# Substitutions in a minibinder against the UmuC domain of DNA polymerase IV

The starting design is a 75-residue minibinder that lays an N-terminal loop and two helices against the UmuC domain of DNA polymerase IV from Actinobacillus pleuropneumoniae serotype 5b. All structures here are computed, and every verdict on binding is predicted from a modelled interface rather than measured.

Target sequence: IIHIDMDCFYAAIEMRENPALIGKPVAVGGSVEGRGVLTTCNYEARKFGLHSAMPTAQALKRCPNLILVPVNMPLYKAVSEQIHQIFRRYTDIVELLSLDEAYLDVTDCRQCSGSATWIAQEIRDAIWNELHLTASAGIAPLKFLAKIASDQNKPNGQFVISPENMTAFIYDLPLKKIPRVG

Starting binder sequence: EPTFMEMIEDEEDRRRFLRLLARLEYALREARALRAAGMDGSPRRRRTRAEIRRTRRQISELLDRAEARYRRRHQ

Structure prediction before any mutation:
């Protein structure tokens, strides 16, 4: 199982479209006037303690120089579809969690000598080369482990929990690391 | 601080979980070996694939029940 997670997806797309934003704190979200919240923010903005679901008004108080970009869902959906086309080069067994997150079952994929680690690297390379966006990946025997693994070397990295190491990894796993369980 | 294994409060469920992990490891290693031997389309490879799917489903079902019980007890 491969878990693919796009790095700061909406913000990364906006920075791709407007390179003047590179190096600045950027968030995508609703306006203060509309009582909006942030959907995502880049790593520059995260240094000020900003995160998704934070009220935009609060975000601007913490980061007065924050560049707020309105949500452009048609653009993000179009980019997500391009990413899905890349996935389908390797497997038809795709579980889409959101526009920026998916599980891929590559158990039957013959490409890359059947190496899920190599497949994940090729997918991430294709996303960068074709779309100029970065992604993180986790490779593991189970979906929940793959999702945990994708956080280990984020951003723009990947991490493998092999079948041989799976039980040992689980024994030391804090409950708080599991999404929706702690 | 609680661990993932402690979330599975029932001791028999913990033992079953560990057995399922071992079965999954074995099946994945067998699938890899059969591919390396050129037997990827064989009846044995198909049975191994089915075992992988079944074992993953059993793990998911066990964990869903354990999580639901844990949340009820610790909310």
């Amino acid at each position: 199982i491969i878990h693919i997670d796009m790095d700061c997806f909406y913000a990364a797309i906006e920075m791709r479209e407007n390179p003047a934003l590179i190096g600045k704190p950027v968030a995508v979200g609703g306006s203060v006037e509309g009582r909006g919240v942030l959907t995502t923010c880049n790593y520059e903005a995260r240094k000020f303690g900003l995160h998704s679901a934070m009220p935009t008004a609060q975000a601007l108080k913490r980061c007065p120089n924050l560049i707020l970009v309105p949500v452009n869902m048609p653009l993000y959906k179009a980019v997500s579809e391009q990413i899905h086309q890349i996935f389908r080069r390797y497997t038809d067994i795709v579980e889409l969690l959101s526009l920026d997150e998916a599980y891929l079952d590559v158990t039957d994929c013959r490409q890359c000598s059947g190496s899920a680690t190599w497949i994940a690297q090729e997918i991430r390379d294709a996303i960068w080369n074709e779309l100029h966006l970065t992604a993180s990946a986790g490779i593991a025997p189970l979906k929940f482990l793959a999702k945990i693994a994708s956080d280990q070397n984020k951003p723009n990295g990947q991490f493998v929990i092999s079948p041989e190491n799976m039980t040992a990894f689980i024994y030391d796993l804090p409950l708080k690391k599991i999404p929706r369980v702690g | 601080e609680p661990t993932f294994m402690e979330m599975i409060e029932d001791e028999e469920d913990r033992r079953r979980f560990l057995r399922l992990l071992a079965r999954l490891e074995y099946a994945l290693r067998e699938a890899r070996a059969l591919r390396a031997a050129g037997m990827d389309g064989s009846p044995r490879r198909r049975r191994t694939r089915a075992e992988i799917r079944r074992t993953r489903r059993q793990i998911s079902e066990l964990l869903d029940r354990a999580e639901a019980r844990y949340r009820r007890r610790h909310q």

The binder's loop rests F4, M5 and M7 on a hydrophobic surface that includes target F144, I170, Y171 and L175. Its first helix extends this cover through F17, L21, L24 and L28. In the second helix, R56 forms a salt bridge with target D105, while R45 and R49 both pair with target D108. Each round modifies the best design so far, called the incumbent.

## Round 1: E25T, R29H, R71K

With E25T, R29H and R71K, the design is expected to bind about as well as the start. In the first helix, T25 keeps the packing against target P163 and adds a hydrogen bond to its backbone, while H29 bonds to target E164, which arginine only grazed. Near the binder's C-terminus, K71 preserves a hydrogen bond to the backbone of target R180. Losses elsewhere, including the salt bridge from binder R32 to target E164, may offset the gains. The start remains the incumbent.

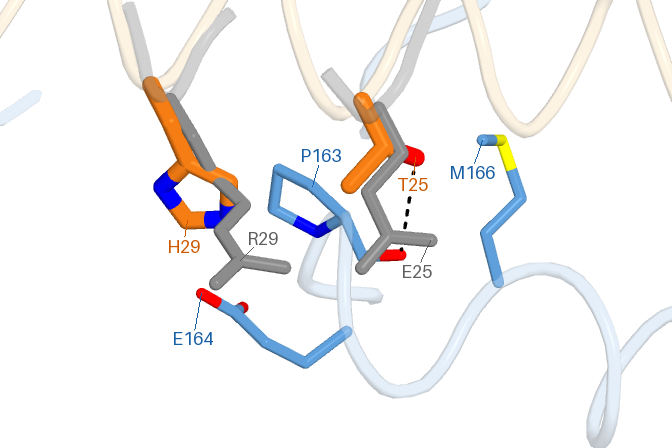
E25T and R29H near target P163, E164 and M166, with old side chains gray, new ones orange and target residues blue. Dashes in these pictures mark polar contacts in a single prediction; the discussion ignores those that don't recur across predictions.

## Round 2: R29H, R53W

Pairing R29H with R53W leaves predicted binding essentially unchanged. Histidine gives up a marginal contact with target E164, and position 53, in the second helix, makes no lasting contact as either arginine or tryptophan. Neither substitution is kept.

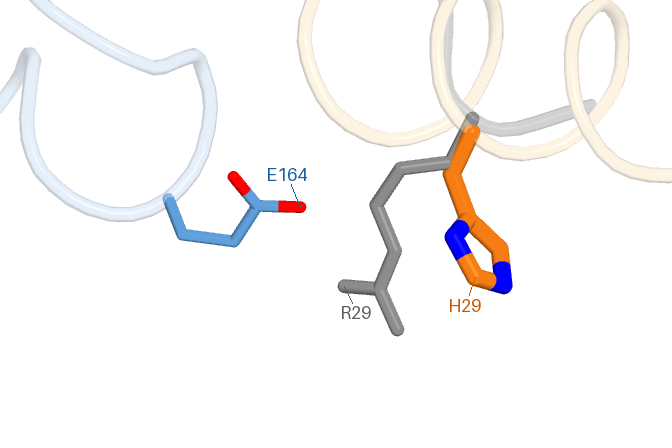
R29H beside target E164.

## Round 3: P2Y, E25Y, R35Q

The variant carrying P2Y, E25Y and R35Q is expected to be neither a stronger nor a weaker binder. Y2 holds target L175 as proline did, and Y25 extends from target P163 onto E164. In the first helix, R35 bonded to the backbone of target T107, D108 and C109, whereas the shorter glutamine reaches only C109. Binder R32 leaves target E164 for the backbone of S113 and G114, perhaps compensating. The incumbent stands.

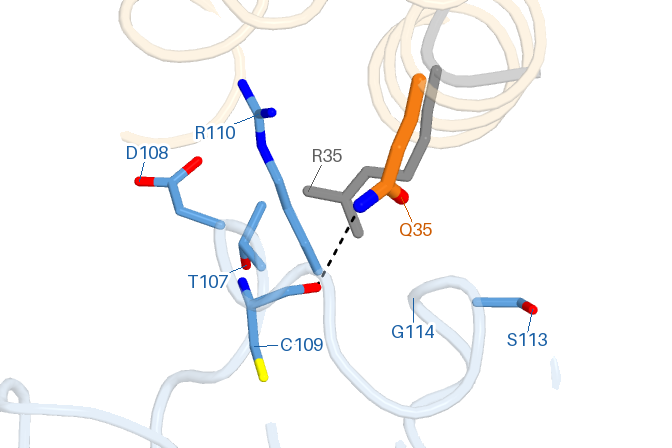
R35Q with target T107 through R110, S113 and G114.

## Round 4: R49I, R53W

Together, R49I and R53W are expected to give a stronger binder. Position 49 surrenders its salt bridge with target D108, and the isoleucine only brushes that loop. One helical turn away, W53 now lies against target I93 and hydrogen-bonds to D105, while binder I52 gains contact with target T107.

Tryptophan suits such a mixed site, offering a broad nonpolar face and a ring NH. Since it found no partner in round 2, with R49 present, replacing that arginine plausibly lets the ring settle, although R49I is never tested alone. Both substitutions are carried forward.

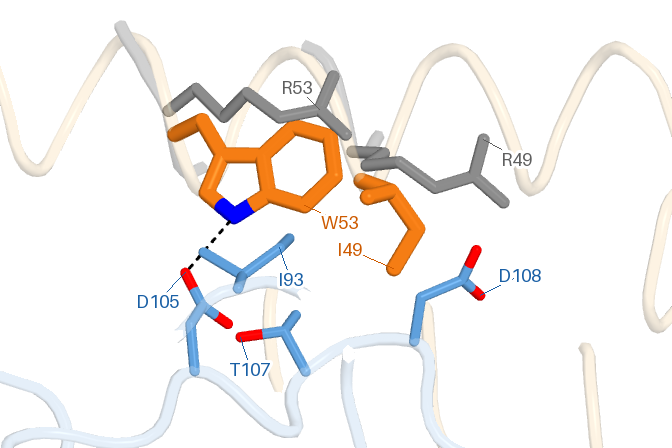
R49I and R53W among target I93, D105, T107 and D108.

## Round 5: R45G

R45G alone yields what is expected to be a stronger binder still. The arginine, early in the second helix, formed a salt bridge with target D108; glycine makes no steady contact. However, binder W53 now rests against D108, binder R35 regains a bond to the backbone of target T107, and binder D40 no longer sits near the like-charged D108. A better local fit with less repulsion may outweigh the lost ion pair. This design becomes the incumbent.

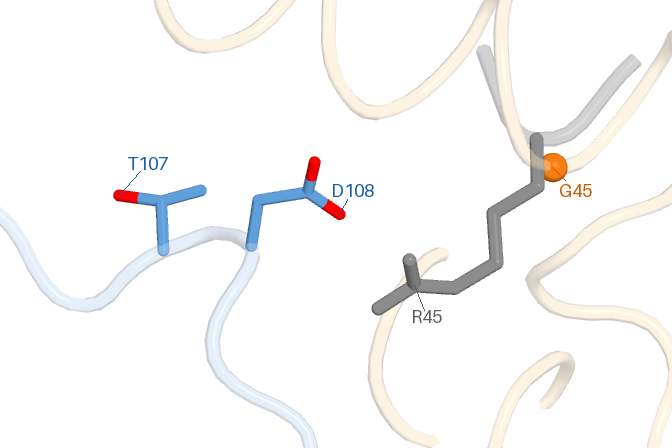
R45G near target T107 and D108.

## Round 6: E25T, R71K

No appreciable change in binding is predicted for E25T with R71K. T25 again adds a hydrogen bond to the backbone of target P163, and lysine reproduces arginine's bond to target R180. Target E164 merely exchanges salt-bridge partners, from binder R32 to R29. The pair is set aside.

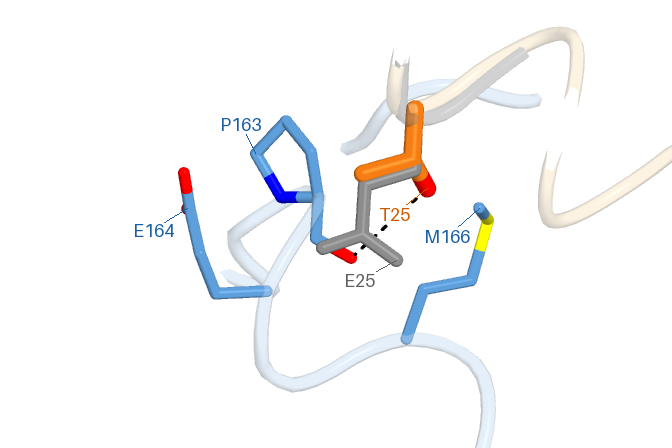
E25T with target P163, E164 and M166.

## Round 7: R29H, A68P

A design with R29H and A68P is expected to match the incumbent. H29 has no stable partner, and P68, late in the second helix, only skims target G182, where alanine made no steady contact. Proline usually strains a helix, but no net penalty appears here. Neither is adopted.

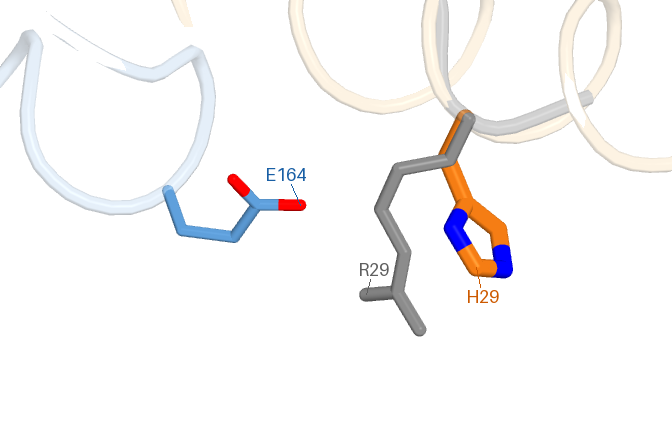
R29H and target E164.

## Round 8: M5A, L21F, R56F

The combination of M5A, L21F and R56F is expected to be a far weaker binder. It cannot be placed reliably on the target, so only the former contacts offer clues. M5 covered target I170 and Y171, and L21 fitted against target M166 and I170. R56 paired with target D105 and hydrogen-bonded to T107 and the P141 backbone, none of which phenylalanine's side chain can do. Lost packing, crowding or lost polar bonds could each contribute, and all three substitutions are discarded.

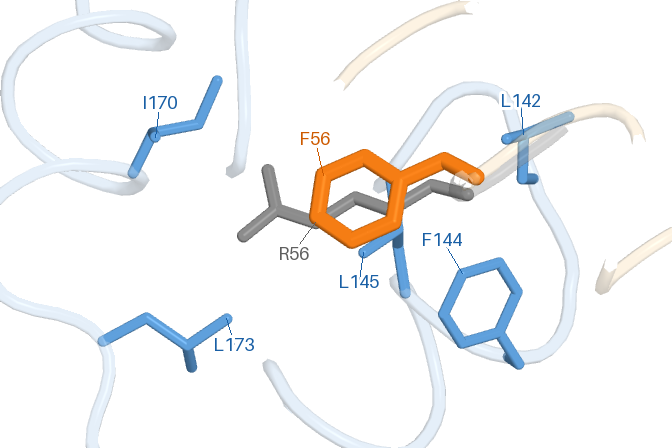
R56F, with the old binder laid onto the new pose, near target L142, F144, L145, I170 and L173.

## Round 9: P2W

Predicted binding holds level with P2W. Like proline, tryptophan touches target L175 and shares a main-chain hydrogen bond with it. That bond needs no particular side chain, which may explain why this loop position also accepted tyrosine in round 3. Proline stays.

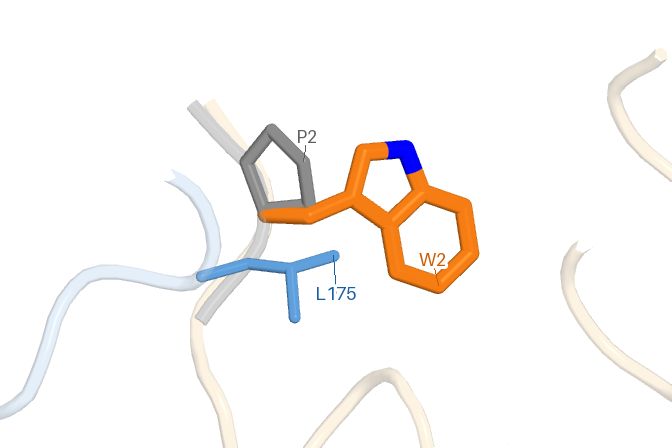
P2W beside target L175.

## Round 10: F17Y

F17Y is expected to make a much weaker binder. Either ring sits against target I170 from the first helix, but the variant loses the packing of binder F4 on target L173 and of binder M5 on target Y171. The added hydroxyl may be costly to bury in this hydrophobic cluster and may disturb the neighbouring loop, though the contact changes alone seem modest for so large an effect. Phenylalanine is retained.

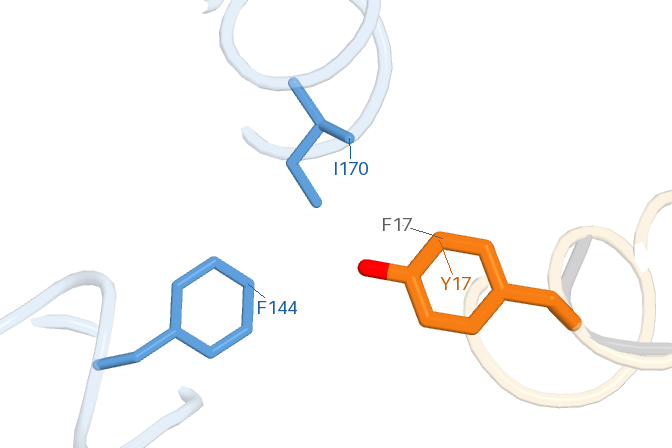
F17Y with target F144 and I170.

## Round 11: E6D, I49R, W53R

A weaker binder is expected from E6D, I49R and W53R. Loop position 6 has no steady contact in either form. The restored arginines both form salt bridges with target D108, but tryptophan's contacts with target I93 and D105 vanish, as does the packing of binder I52 on target T107. Mirroring round 4, this suggests that exposed ion pairs are worth less here than close packing. The incumbent is unchanged.

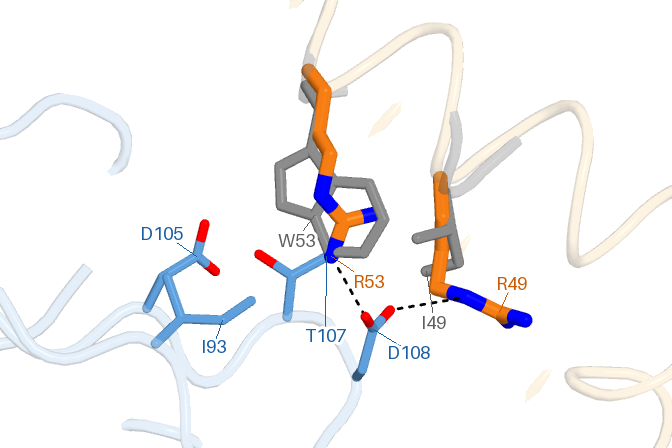
I49R and W53R among target I93, D105, T107 and D108.

## Round 12: T3N, L18I, W53R

With T3N, L18I and W53R, the design is again expected to be a weaker binder. In the loop, N3 replaces glancing contacts with hydrogen bonds to the backbone of target Y171 and L173, and in the first helix I18 meets Y171 as leucine did. R53 pairs with target D105 and D108 but leaves I93. Tryptophan's removal, shared with round 11, is the likeliest cause, although it is not isolated and binder M5 also loses target I170. Nothing is carried forward.

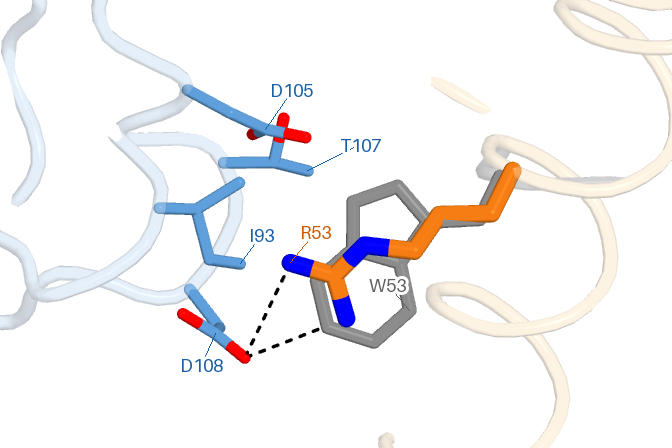
W53R near target I93, D105, T107 and D108.

## Round 13: T3I, D40Q, W53Y

T3I, D40Q and W53Y produce a design expected to bind on a par with the incumbent. Position 3 remains peripheral, and Q40, between the helices, trades a salt bridge with target R110 for packing. Y53 loses target I93 but lies against D105 and keeps the hydrogen bond to it, suggesting that another aromatic donor can serve here. The incumbent keeps its place.

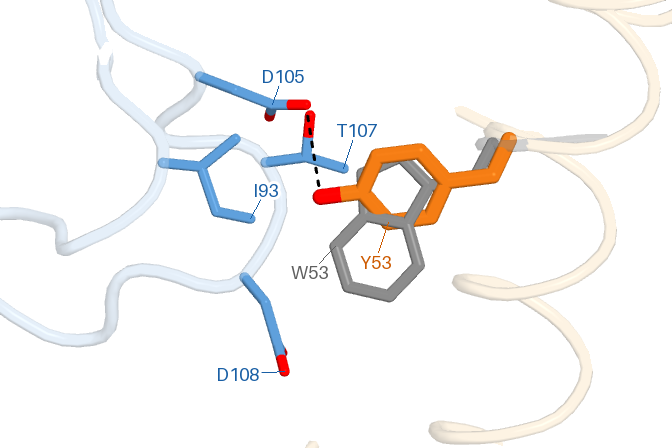
W53Y near target I93, D105, T107 and D108.

## Round 14: M7L

M7L makes little difference to predicted binding. Leucine covers target L175 and V181 just as methionine did, consistent with a loop position that accepts either similarly sized hydrophobic residue. Methionine remains.

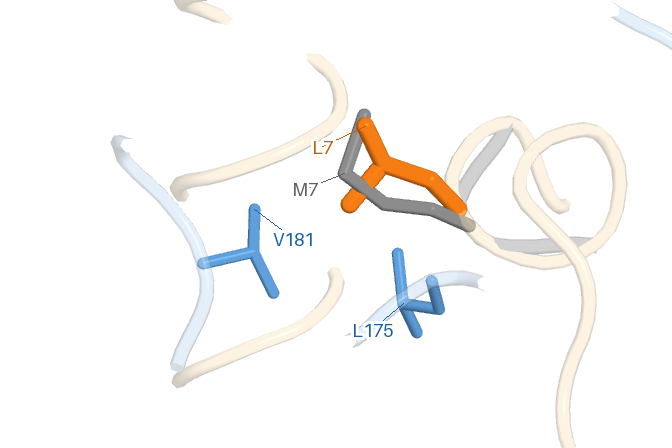
M7L with target L175 and V181.

## Round 15: F4L, E25T, R29H

The design bearing F4L, E25T and R29H is expected to be a slightly stronger binder. The smaller L4 keeps target F144 and I178 and the main-chain bond to L173, but no longer packs against I170 or L173; binder T3 now touches the latter. T25 adds its bond to the target P163 backbone, and H29 has no lasting contact. E25T and R29H appeared earlier only in neutral combinations, which hints at a role for F4L, but the contacts do not clearly explain the small gain. All three are kept.

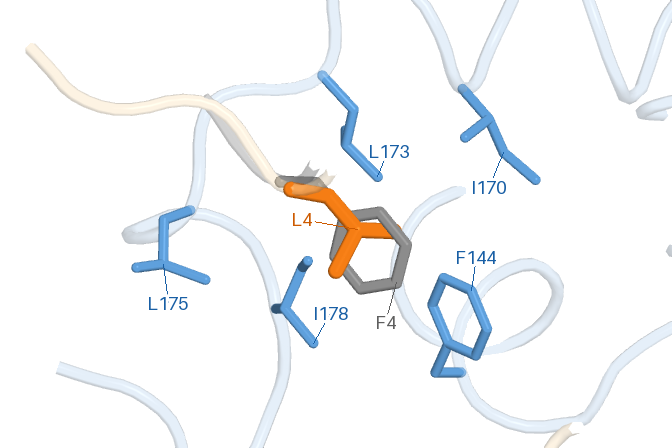
F4L among target F144, I170, L173, L175 and I178.

## The final design and what the target favors

The best design comes from round 15 and carries F4L, E25T, R29H, R45G, R49I and R53W. It is expected to be a far stronger binder than the start.

Final binder sequence: EPTLMEMIEDEEDRRRFLRLLARLTYALHEARALRAAGMDGSPRGRRTIAEIWRTRRQISELLDRAEARYRRRHQ

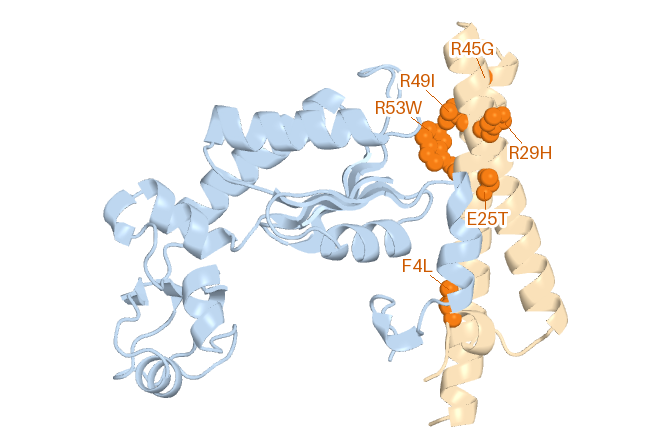
The final complex, with the target pale blue, the binder pale orange and side chains that differ from the start as orange spheres.

The predictions favor continuous hydrophobic cover of target P141, L142, F144, M166, I170 and L175, supplied by binder positions 4, 7, 17, 21, 24, 28, 59 and 63. The N-terminal loop accepts several nonpolar or aromatic replacements while keeping its main-chain bonds to target L173 and L175. Binder position 17 appears stricter, strongly preferring phenylalanine to tyrosine.

Around target I93, D105, T107 and D108, the models favor an aromatic hydrogen-bond donor at binder position 53, accompanied by isoleucine at 49 and glycine at 45, with R56 maintaining its polar network. They argue against crowding target D108 with arginines at the expense of packing, adding a hydroxyl at binder position 17, or replacing binder M5, L21 and R56 together. Extra hydrogen bonds near target P163 and E164 bring little predicted benefit.